Changing an antibody Fv against 5-carboxymethyl-2-hydroxymuconate isomerase

Our target was 5-carboxymethyl-2-hydroxymuconate isomerase from Rhodobacterales: MPHAELKYSADLNIDAPAVLRGIEQLILRHDGGAGACKGRAYPAAAFHHTHCLLTLSMLTKPHRDHAFTQALLADLRAELGRHLNQRCALSVGIQYSDDAYWTGEHIPDA

The starting binder was an antibody Fv, with heavy and light variable domains: VH: EVQLQQSGAELVKPGASVKLSCTASGFTSNHIIIHWVKQRPEKGLEWIGRIFLLNSDTKYDPKFQDKATITADTSSNTAYLQLSSLTSEDTAVYYCAGRSAGYTLYWGQGTTLTVSS VL: DIQMTQSPASLSASVGETVTITCRASGNIKGLLAWYQQKQGKSPQLLVYNADELEDGVPSRFSGSGSGTQYSLKINSLQPEDFGSYYCQHELFFPWTFGGGTKLEIK

The predicted pose of the binder on its target:
Amino acid sequence: MPHAELKYSADLNIDAPAVLRGIEQLILRHDGGAGACKGRAYPAAAFHHTHCLLTLSMLTKPHRDHAFTQALLADLRAELGRHLNQRCALSVGIQYSDDAYWTGEHIPDA
Amino acid sequence: EVQLQQSGAELVKPGASVKLSCTASGFTSNHIIIHWVKQRPEKGLEWIGRIFLLNSDTKYDPKFQDKATITADTSSNTAYLQLSSLTSEDTAVYYCAGRSAGYTLYWGQGTTLTVSS
Amino acid sequence: DIQMTQSPASLSASVGETVTITCRASGNIKGLLAWYQQKQGKSPQLLVYNADELEDGVPSRFSGSGSGTQYSLKINSLQPEDFGSYYCQHELFFPWTFGGGTKLEIK
């Protein structure tokens, strides 16, 4: 299950929900079996340099090789760019998780 | 200046094979994706498959899997579509479409293949 | 595989009219739907991606909408250059199948 963390300097005017939705759509376009991407945004009130950082976490899978990763990185960079109308430093990273990861639905006790 | 240049029209006999080419130029990155699309007269568009030029990874529509072979030469940024055991049903215009980043596709001019006895 | 059913197959309309073309997917495609325009003798051109996003340079009289299995392309105030064929395509799972197309002709 992918996770997206969008961290940016608060001097950027970003429509974070739209960015997070676009990130999920790109992941699905590259890998329709990826499932929902849980996204969150972190505007930084205290920062050094005007910047935007996206970190995407995904499970390692055999089809998520170098070419898959580079194509997805290129699309993620382009997607962030269409939502950024201000000059800034921009960084995008994909981190792959192995079997040291658990995910599931939390259902509260009645 | 992004361009996709396709090879010229082909007239071939049933039972033969043909190899169509698509050369990409002007892209600013090296992870180019090439899609192949078939269009028969009075028919719509059919997606055949796509290839990553970087590592030749391919995906096909299953209905083309025994008909089409998509390959690439990364040194020349060229993708190929080979069609085998040609029949009249293979008579069509074949397009390549390429991209590297974003949603914008750049289309080649199309290659007309005629299969005739 | 996901099948795309596009309707109508052909449509006659006059300049200035508003038309709507629809696509139904056989399964939920989660908004990963593109619309293409193809003029006679030309390569297809992307109009809309992700169901409702316009490609750069596409006039605002085009709009896409829909979710789940139901999608539409609306063309307001038709212009002479809008006549041609239109195709939807889903992009969720391979194969990325096209709809059957809609030929839009001048009345």

Residues were numbered sequentially along each chain, rather than by an antibody scheme. The site was mostly helical. One stretch of the target offered Q25, L26, L28 and R29, followed by a loop containing G32, and another ran from D65 through A67, Q70 and D75 to E79 and R82. The light chain lay mainly over the first stretch, heavy CDR-H1 and CDR-H2 met the second, and CDR-H3 reached both. Nothing was measured in a lab: every structure and every verdict came from a predictive model.

Let's begin with heavy G102A, in CDR-H3. Per the model, it probably impaired recognition of the target severely. The glycine had made a backbone hydrogen bond to target D75, and with alanine the binder could not be placed reliably. A backbone so near a helix may have had little room for a methyl group. The starting design remained the baseline, our running best.

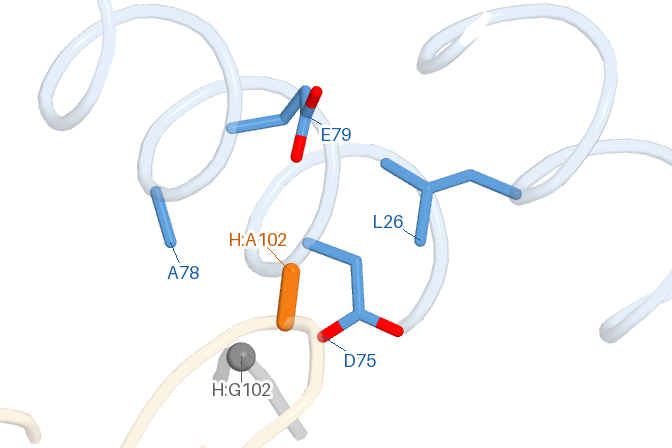
Heavy G102A, with the old residue in gray, the new one in orange, and target L26, D75, A78 and E79 in blue. Only one of the repeated predictions is pictured each time, with dashes for its possible hydrogen bonds; the text goes by what most predictions agree on, which may be fewer bonds.

With light Y49F, a framework change, the binder was predicted to bind more avidly. Tyrosine had only grazed target R82, whereas phenylalanine packed against it. Removing the hydroxyl plausibly let the ring settle along the long arginine side chain. This candidate became the baseline.

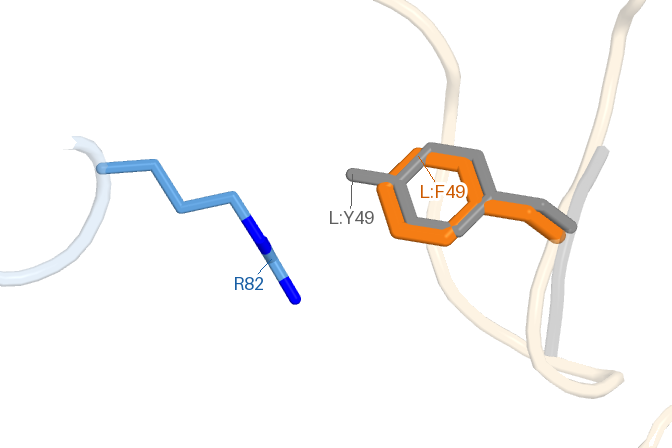
Light Y49F beside target R82.

Looking at heavy G102A on this new baseline, the computed binding verdict was unfavorable. Alanine rested against target L26 and D75, and its backbone hydrogen bond went to R29 instead of D75. Next door, heavy A101 lost its contact with target A74. The methyl group seemed to fit only by shifting the loop, so glycine stayed.

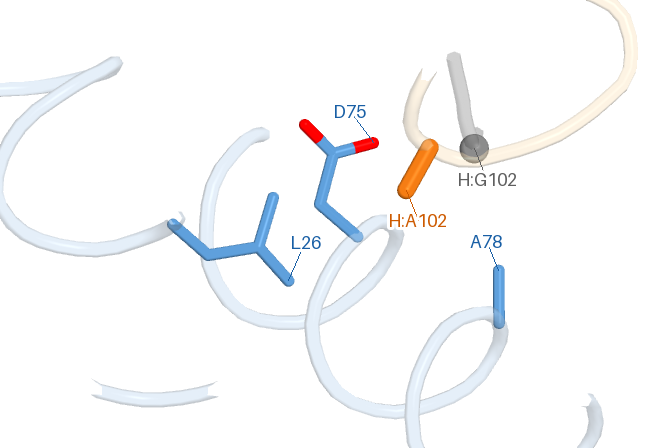
Heavy G102A with target L26, D75 and A78.

When the binder acquired light F49L, the complex was expected to be far less stable. The ring that had lain against target R82 was gone, and no dependable binding arrangement emerged. Leucine is hydrophobic too, which suggested that a flat aromatic face mattered here. Phenylalanine was kept.

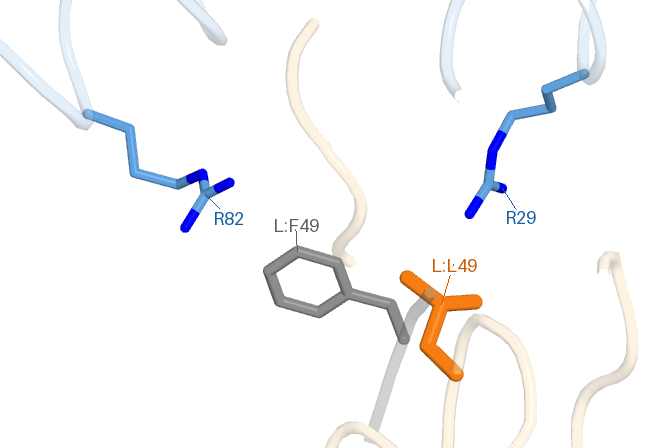
Light F49L with target R29 and R82.

The next candidate carried light L32I, in CDR-L1, which by the model's account probably did great harm to recognition. Leucine had nestled against target L28 and R29; the isoleucine complex was too uncertain to read. These side chains are isomers, so the likely issue was shape, with isoleucine branching closer to the backbone. The change was dropped.

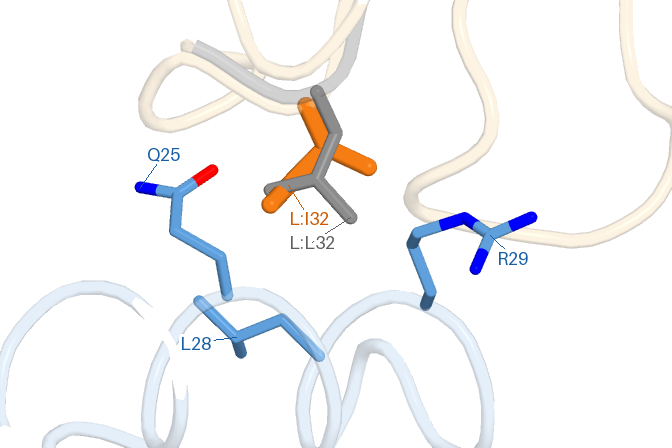
Light L32I with target Q25, L28 and R29.

With heavy G102W, the prediction was much less avid binding. In place of glycine's backbone hydrogen bond to target D75, we had no trustworthy interface to inspect. As with alanine, crowding was a reasonable explanation, though the loop may also have needed glycine's backbone freedom. The baseline stood.

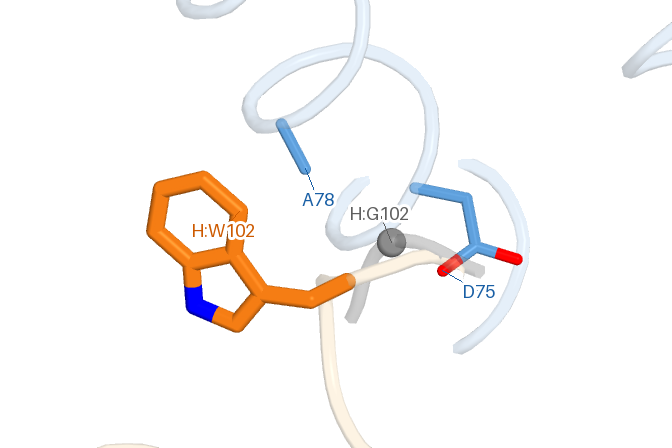
Heavy G102W with target D75 and A78.

For heavy Y103W, one step along CDR-H3, the modelled binding verdict was favorable. Tyrosine had packed against target L26 and R29. Tryptophan kept those contacts, reached Q25, hydrogen-bonded to E79 and made a backbone hydrogen bond to R29. Its broader ring and NH donor appeared to suit this mix of nonpolar surface and acid. Around it, heavy R99 gained packing and heavy G102 a backbone hydrogen bond with target R29, while light N50 gained a hydrogen bond to target Q25. Heavy N55 and light W96 lost their packing against target A67 and R29, respectively. The change joined light Y49F in the baseline.

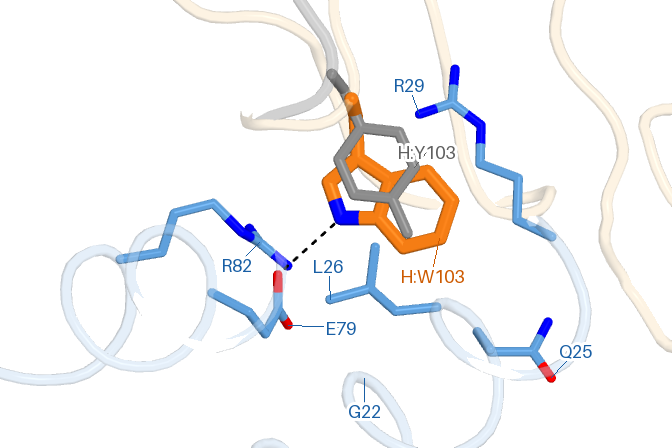
Heavy Y103W among target Q25, L26, R29 and E79.

With heavy W103F in place, the complex was predicted to be much less stable. Phenylalanine still touched target L26 and R29, but gave up Q25 and the hydrogen bonds to R29 and E79. Light N50 also lost its hydrogen bond to target Q25, although light W96 returned to target R29. A smaller ring without a donor was apparently a poor substitute, and tryptophan stayed.

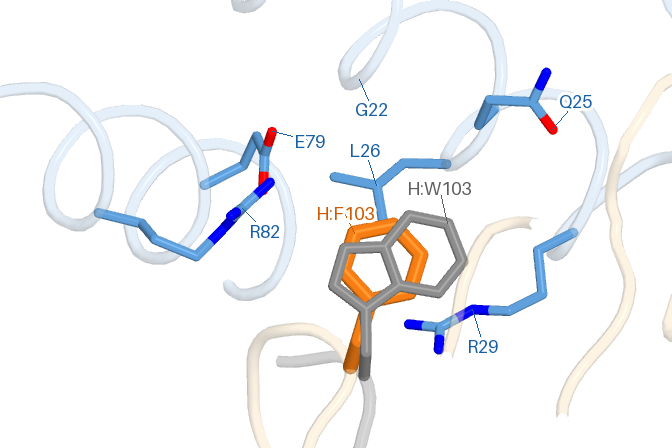
Heavy W103F among target Q25, L26, R29 and E79.

Then came heavy R99Y/light E91W, which, per the model, probably impaired recognition badly. Heavy R99 had formed a salt bridge with target D75, and light E91, in CDR-L3, with target R29. Bulky neutral rings could supply neither, and the model found no convincing placement. The pair was discarded without our learning each change's share.

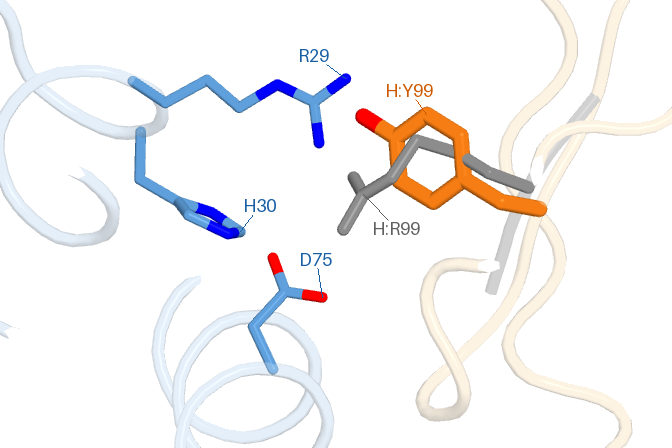
Heavy R99Y laid onto the earlier design's pose, with target R29, H30 and D75.

With light N50H/F93L, the binder was expected to bind far less avidly. In CDR-L2, asparagine had packed against and hydrogen-bonded to target Q25, with a backbone hydrogen bond to R21. Histidine merely brushed those residues and R82, and light E53 lost a salt bridge to target R21. In CDR-L3, leucine preserved phenylalanine's contact with target G32. That pointed toward the histidine, although neither change was tested alone, and neither was kept.

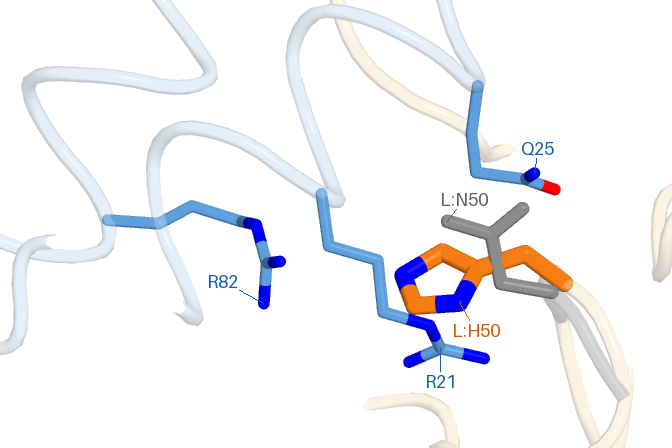
Light N50H with target R21, Q25 and R82.

Turning to heavy F52L, in CDR-H2, the computed binding verdict was neutral. Phenylalanine had covered target A67 and A71, while leucine scarcely reached A67. This small hydrophobic contact seemed to contribute little. With no clear gain, the baseline retained phenylalanine.

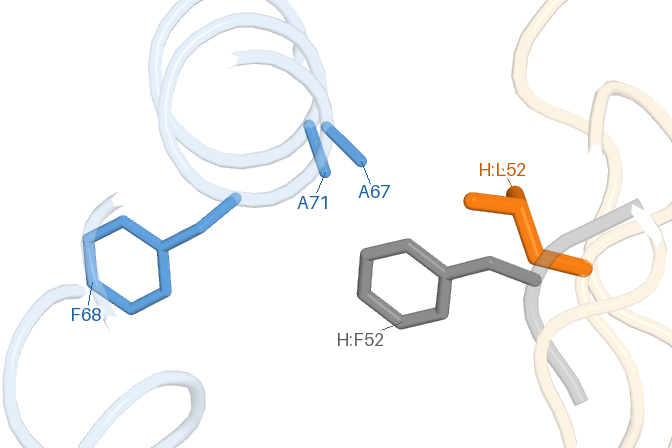
Heavy F52L with target A67, F68 and A71.

Given heavy S100V, the modelled complex was about as stable as before. Serine and valine alike only skimmed target A74 and D75, which probably explained the tolerance at this CDR-H3 position. Elsewhere, heavy L54 picked up target A67, and light W96 gained packing against target R29 as heavy R99 lost it. The change was not carried forward.

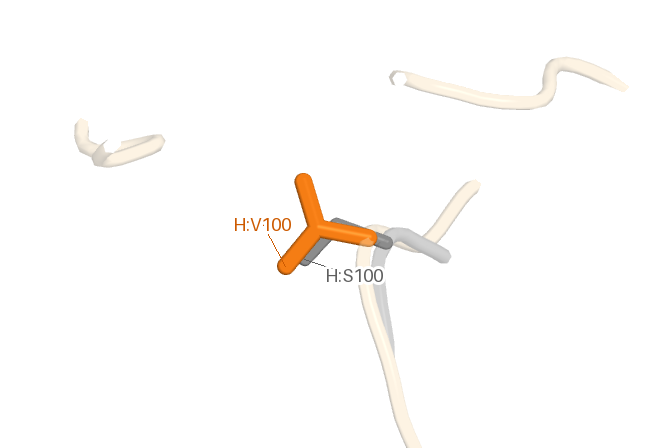
Heavy S100V, with no target residue near enough to be drawn.

According to the model, light E91D probably impaired recognition. Glutamate had both packed against target R29 and formed a salt bridge with it; aspartate kept only the packing. Heavy W103 also lost its backbone hydrogen bond to that arginine. The charge was unchanged, so the extra reach of glutamate seemed to count, and it stayed.

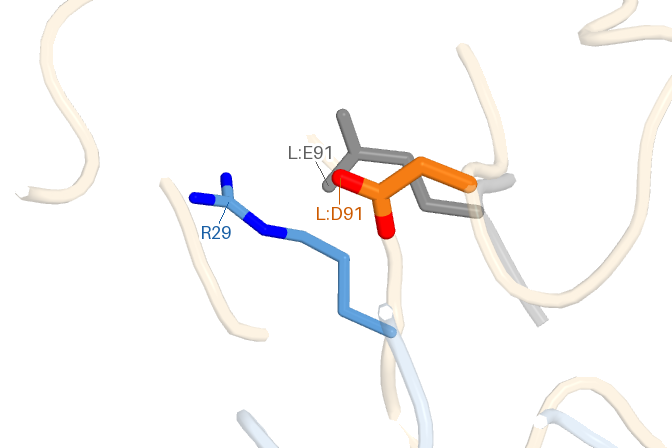
Light E91D beside target R29.

With heavy N55W/light E91T, predicted binding was much weaker. Heavy N55, in CDR-H2, had hardly met target A67, whereas light E91 had held the salt bridge to target R29. Losing that acid was the natural suspect, but the new complex was too uncertain to interpret, and the bulky tryptophan could have contributed. The baseline held.

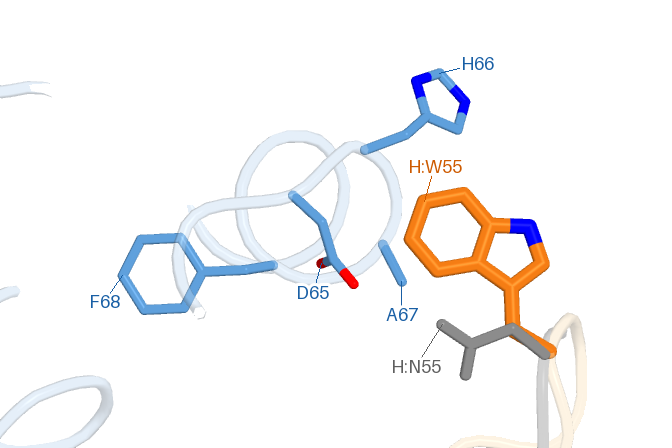
Heavy N55W laid onto the earlier design's pose, with target D65, H66, A67 and F68.

Looking at light L32G, the model's binding verdict was strongly unfavorable. Leucine in this baseline spanned target Q25, L28 and R29, and with glycine the binder found no well-defined position. Removing the side chain presumably left a gap against the helix and may have loosened the loop. Leucine was retained.

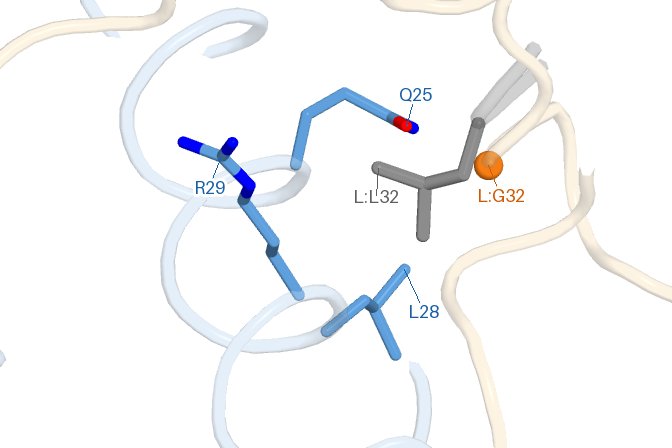
Light L32G with target Q25, L28 and R29.

Once the binder took on light L92E/F93E, the complex was expected to be far less stable. Both hydrophobic CDR-L3 residues had leaned on target G32, and the glutamates yielded no reliable structure of the complex. A glycine offers no charged partner to repay the cost of burying acids, which may have explained the result. The pair was set aside.

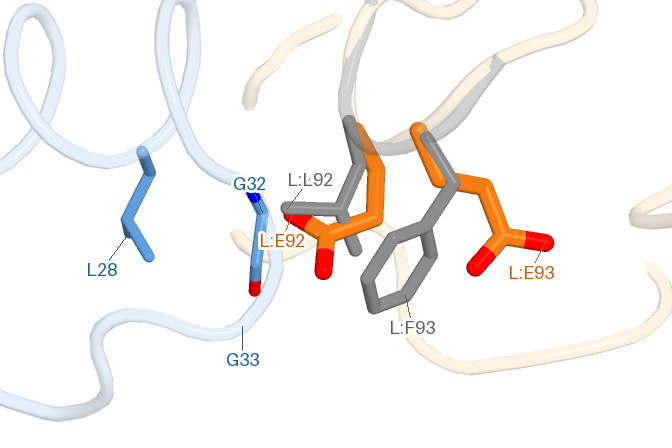
Light L92E/F93E laid onto the earlier design's pose, with target L28, G32 and G33.

Per the model, heavy W103D/light N50Y probably weakened recognition sharply. Aspartate removed the ring spanning target Q25, L26 and R29 and would have put an acid near E79. Tyrosine replaced the compact amide bonded to target Q25. Either could have hurt, and there was no credible arrangement to distinguish them. Neither entered the baseline.

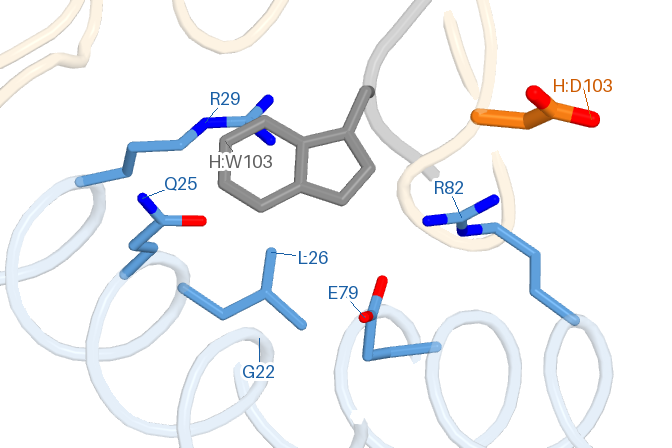
Heavy W103D among target Q25, L26, R29 and E79.

With heavy H31P/R99K, the model suggested that the binder might well bind more avidly. In CDR-H1, proline kept histidine's contact with target Q70 and added A71. Lysine preserved the salt bridge to target D75 and remained near the like-charged R29, but no longer packed against it. Light W96 regained that packing, and heavy L54 met target A67. Against these gains, heavy G102 lost its backbone hydrogen bond to target R29, and light E53 came near another acid, target E79. Snugger packing or less crowding between positive charges might have helped, but the credit belonged to the pair, which was adopted.

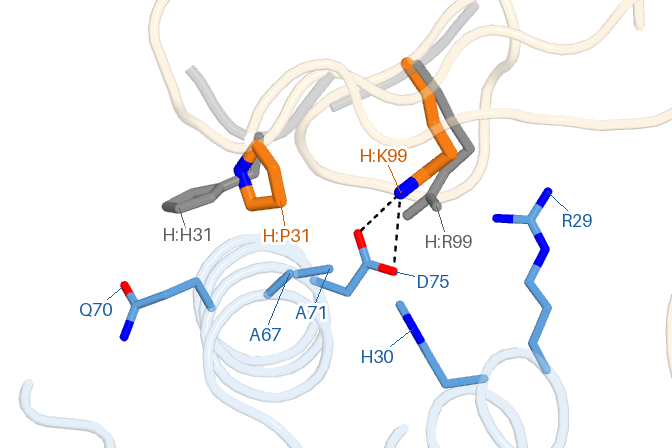
Heavy H31P/R99K with target R29, Q70, A71 and D75.

That made the best design heavy H31P/R99K/Y103W with light Y49F. Its interface was modelled with confidence, and it was predicted to bind far better than the starting antibody.

Here was its sequence: VH: EVQLQQSGAELVKPGASVKLSCTASGFTSNPIIIHWVKQRPEKGLEWIGRIFLLNSDTKYDPKFQDKATITADTSSNTAYLQLSSLTSEDTAVYYCAGKSAGWTLYWGQGTTLTVSS VL: DIQMTQSPASLSASVGETVTITCRASGNIKGLLAWYQQKQGKSPQLLVFNADELEDGVPSRFSGSGSGTQYSLKINSLQPEDFGSYYCQHELFFPWTFGGGTKLEIK

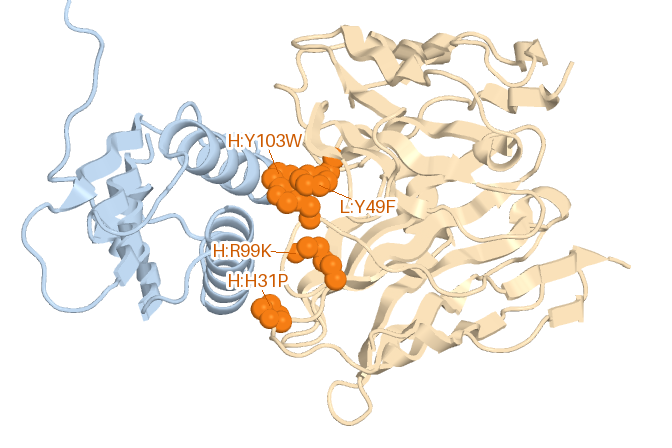
The whole final complex, with the target in pale blue, the binder in pale orange and the changed side chains as orange spheres.

So what did this target want? The predictions favored a close fit around target R29: tryptophan at heavy 103, supplying a broad ring and a hydrogen bond to target E79; glutamate at light 91, long enough for the salt bridge; and leucine at light 32. Beside target D75, they favored glycine at heavy 102 and apparently a positive side chain at heavy 99, where lysine did best in company with proline at heavy 31. Against target R82, they preferred phenylalanine at light 49. Paired changes gave less direct support for a small hydrogen-bonding amide at light 50 and hydrophobic side chains at light 92 and 93.

Heavy 52 and 100 each tolerated the one change tried. What the predictions argued against was adding bulk at heavy 102, shrinking the ring at heavy 103, removing the salt bridges to target R29 and D75, or placing acids against target G32. Around target R29, even swapping leucine for isoleucine or glutamate for aspartate lowered predicted binding, so exact shape and reach appeared to matter along with chemical class.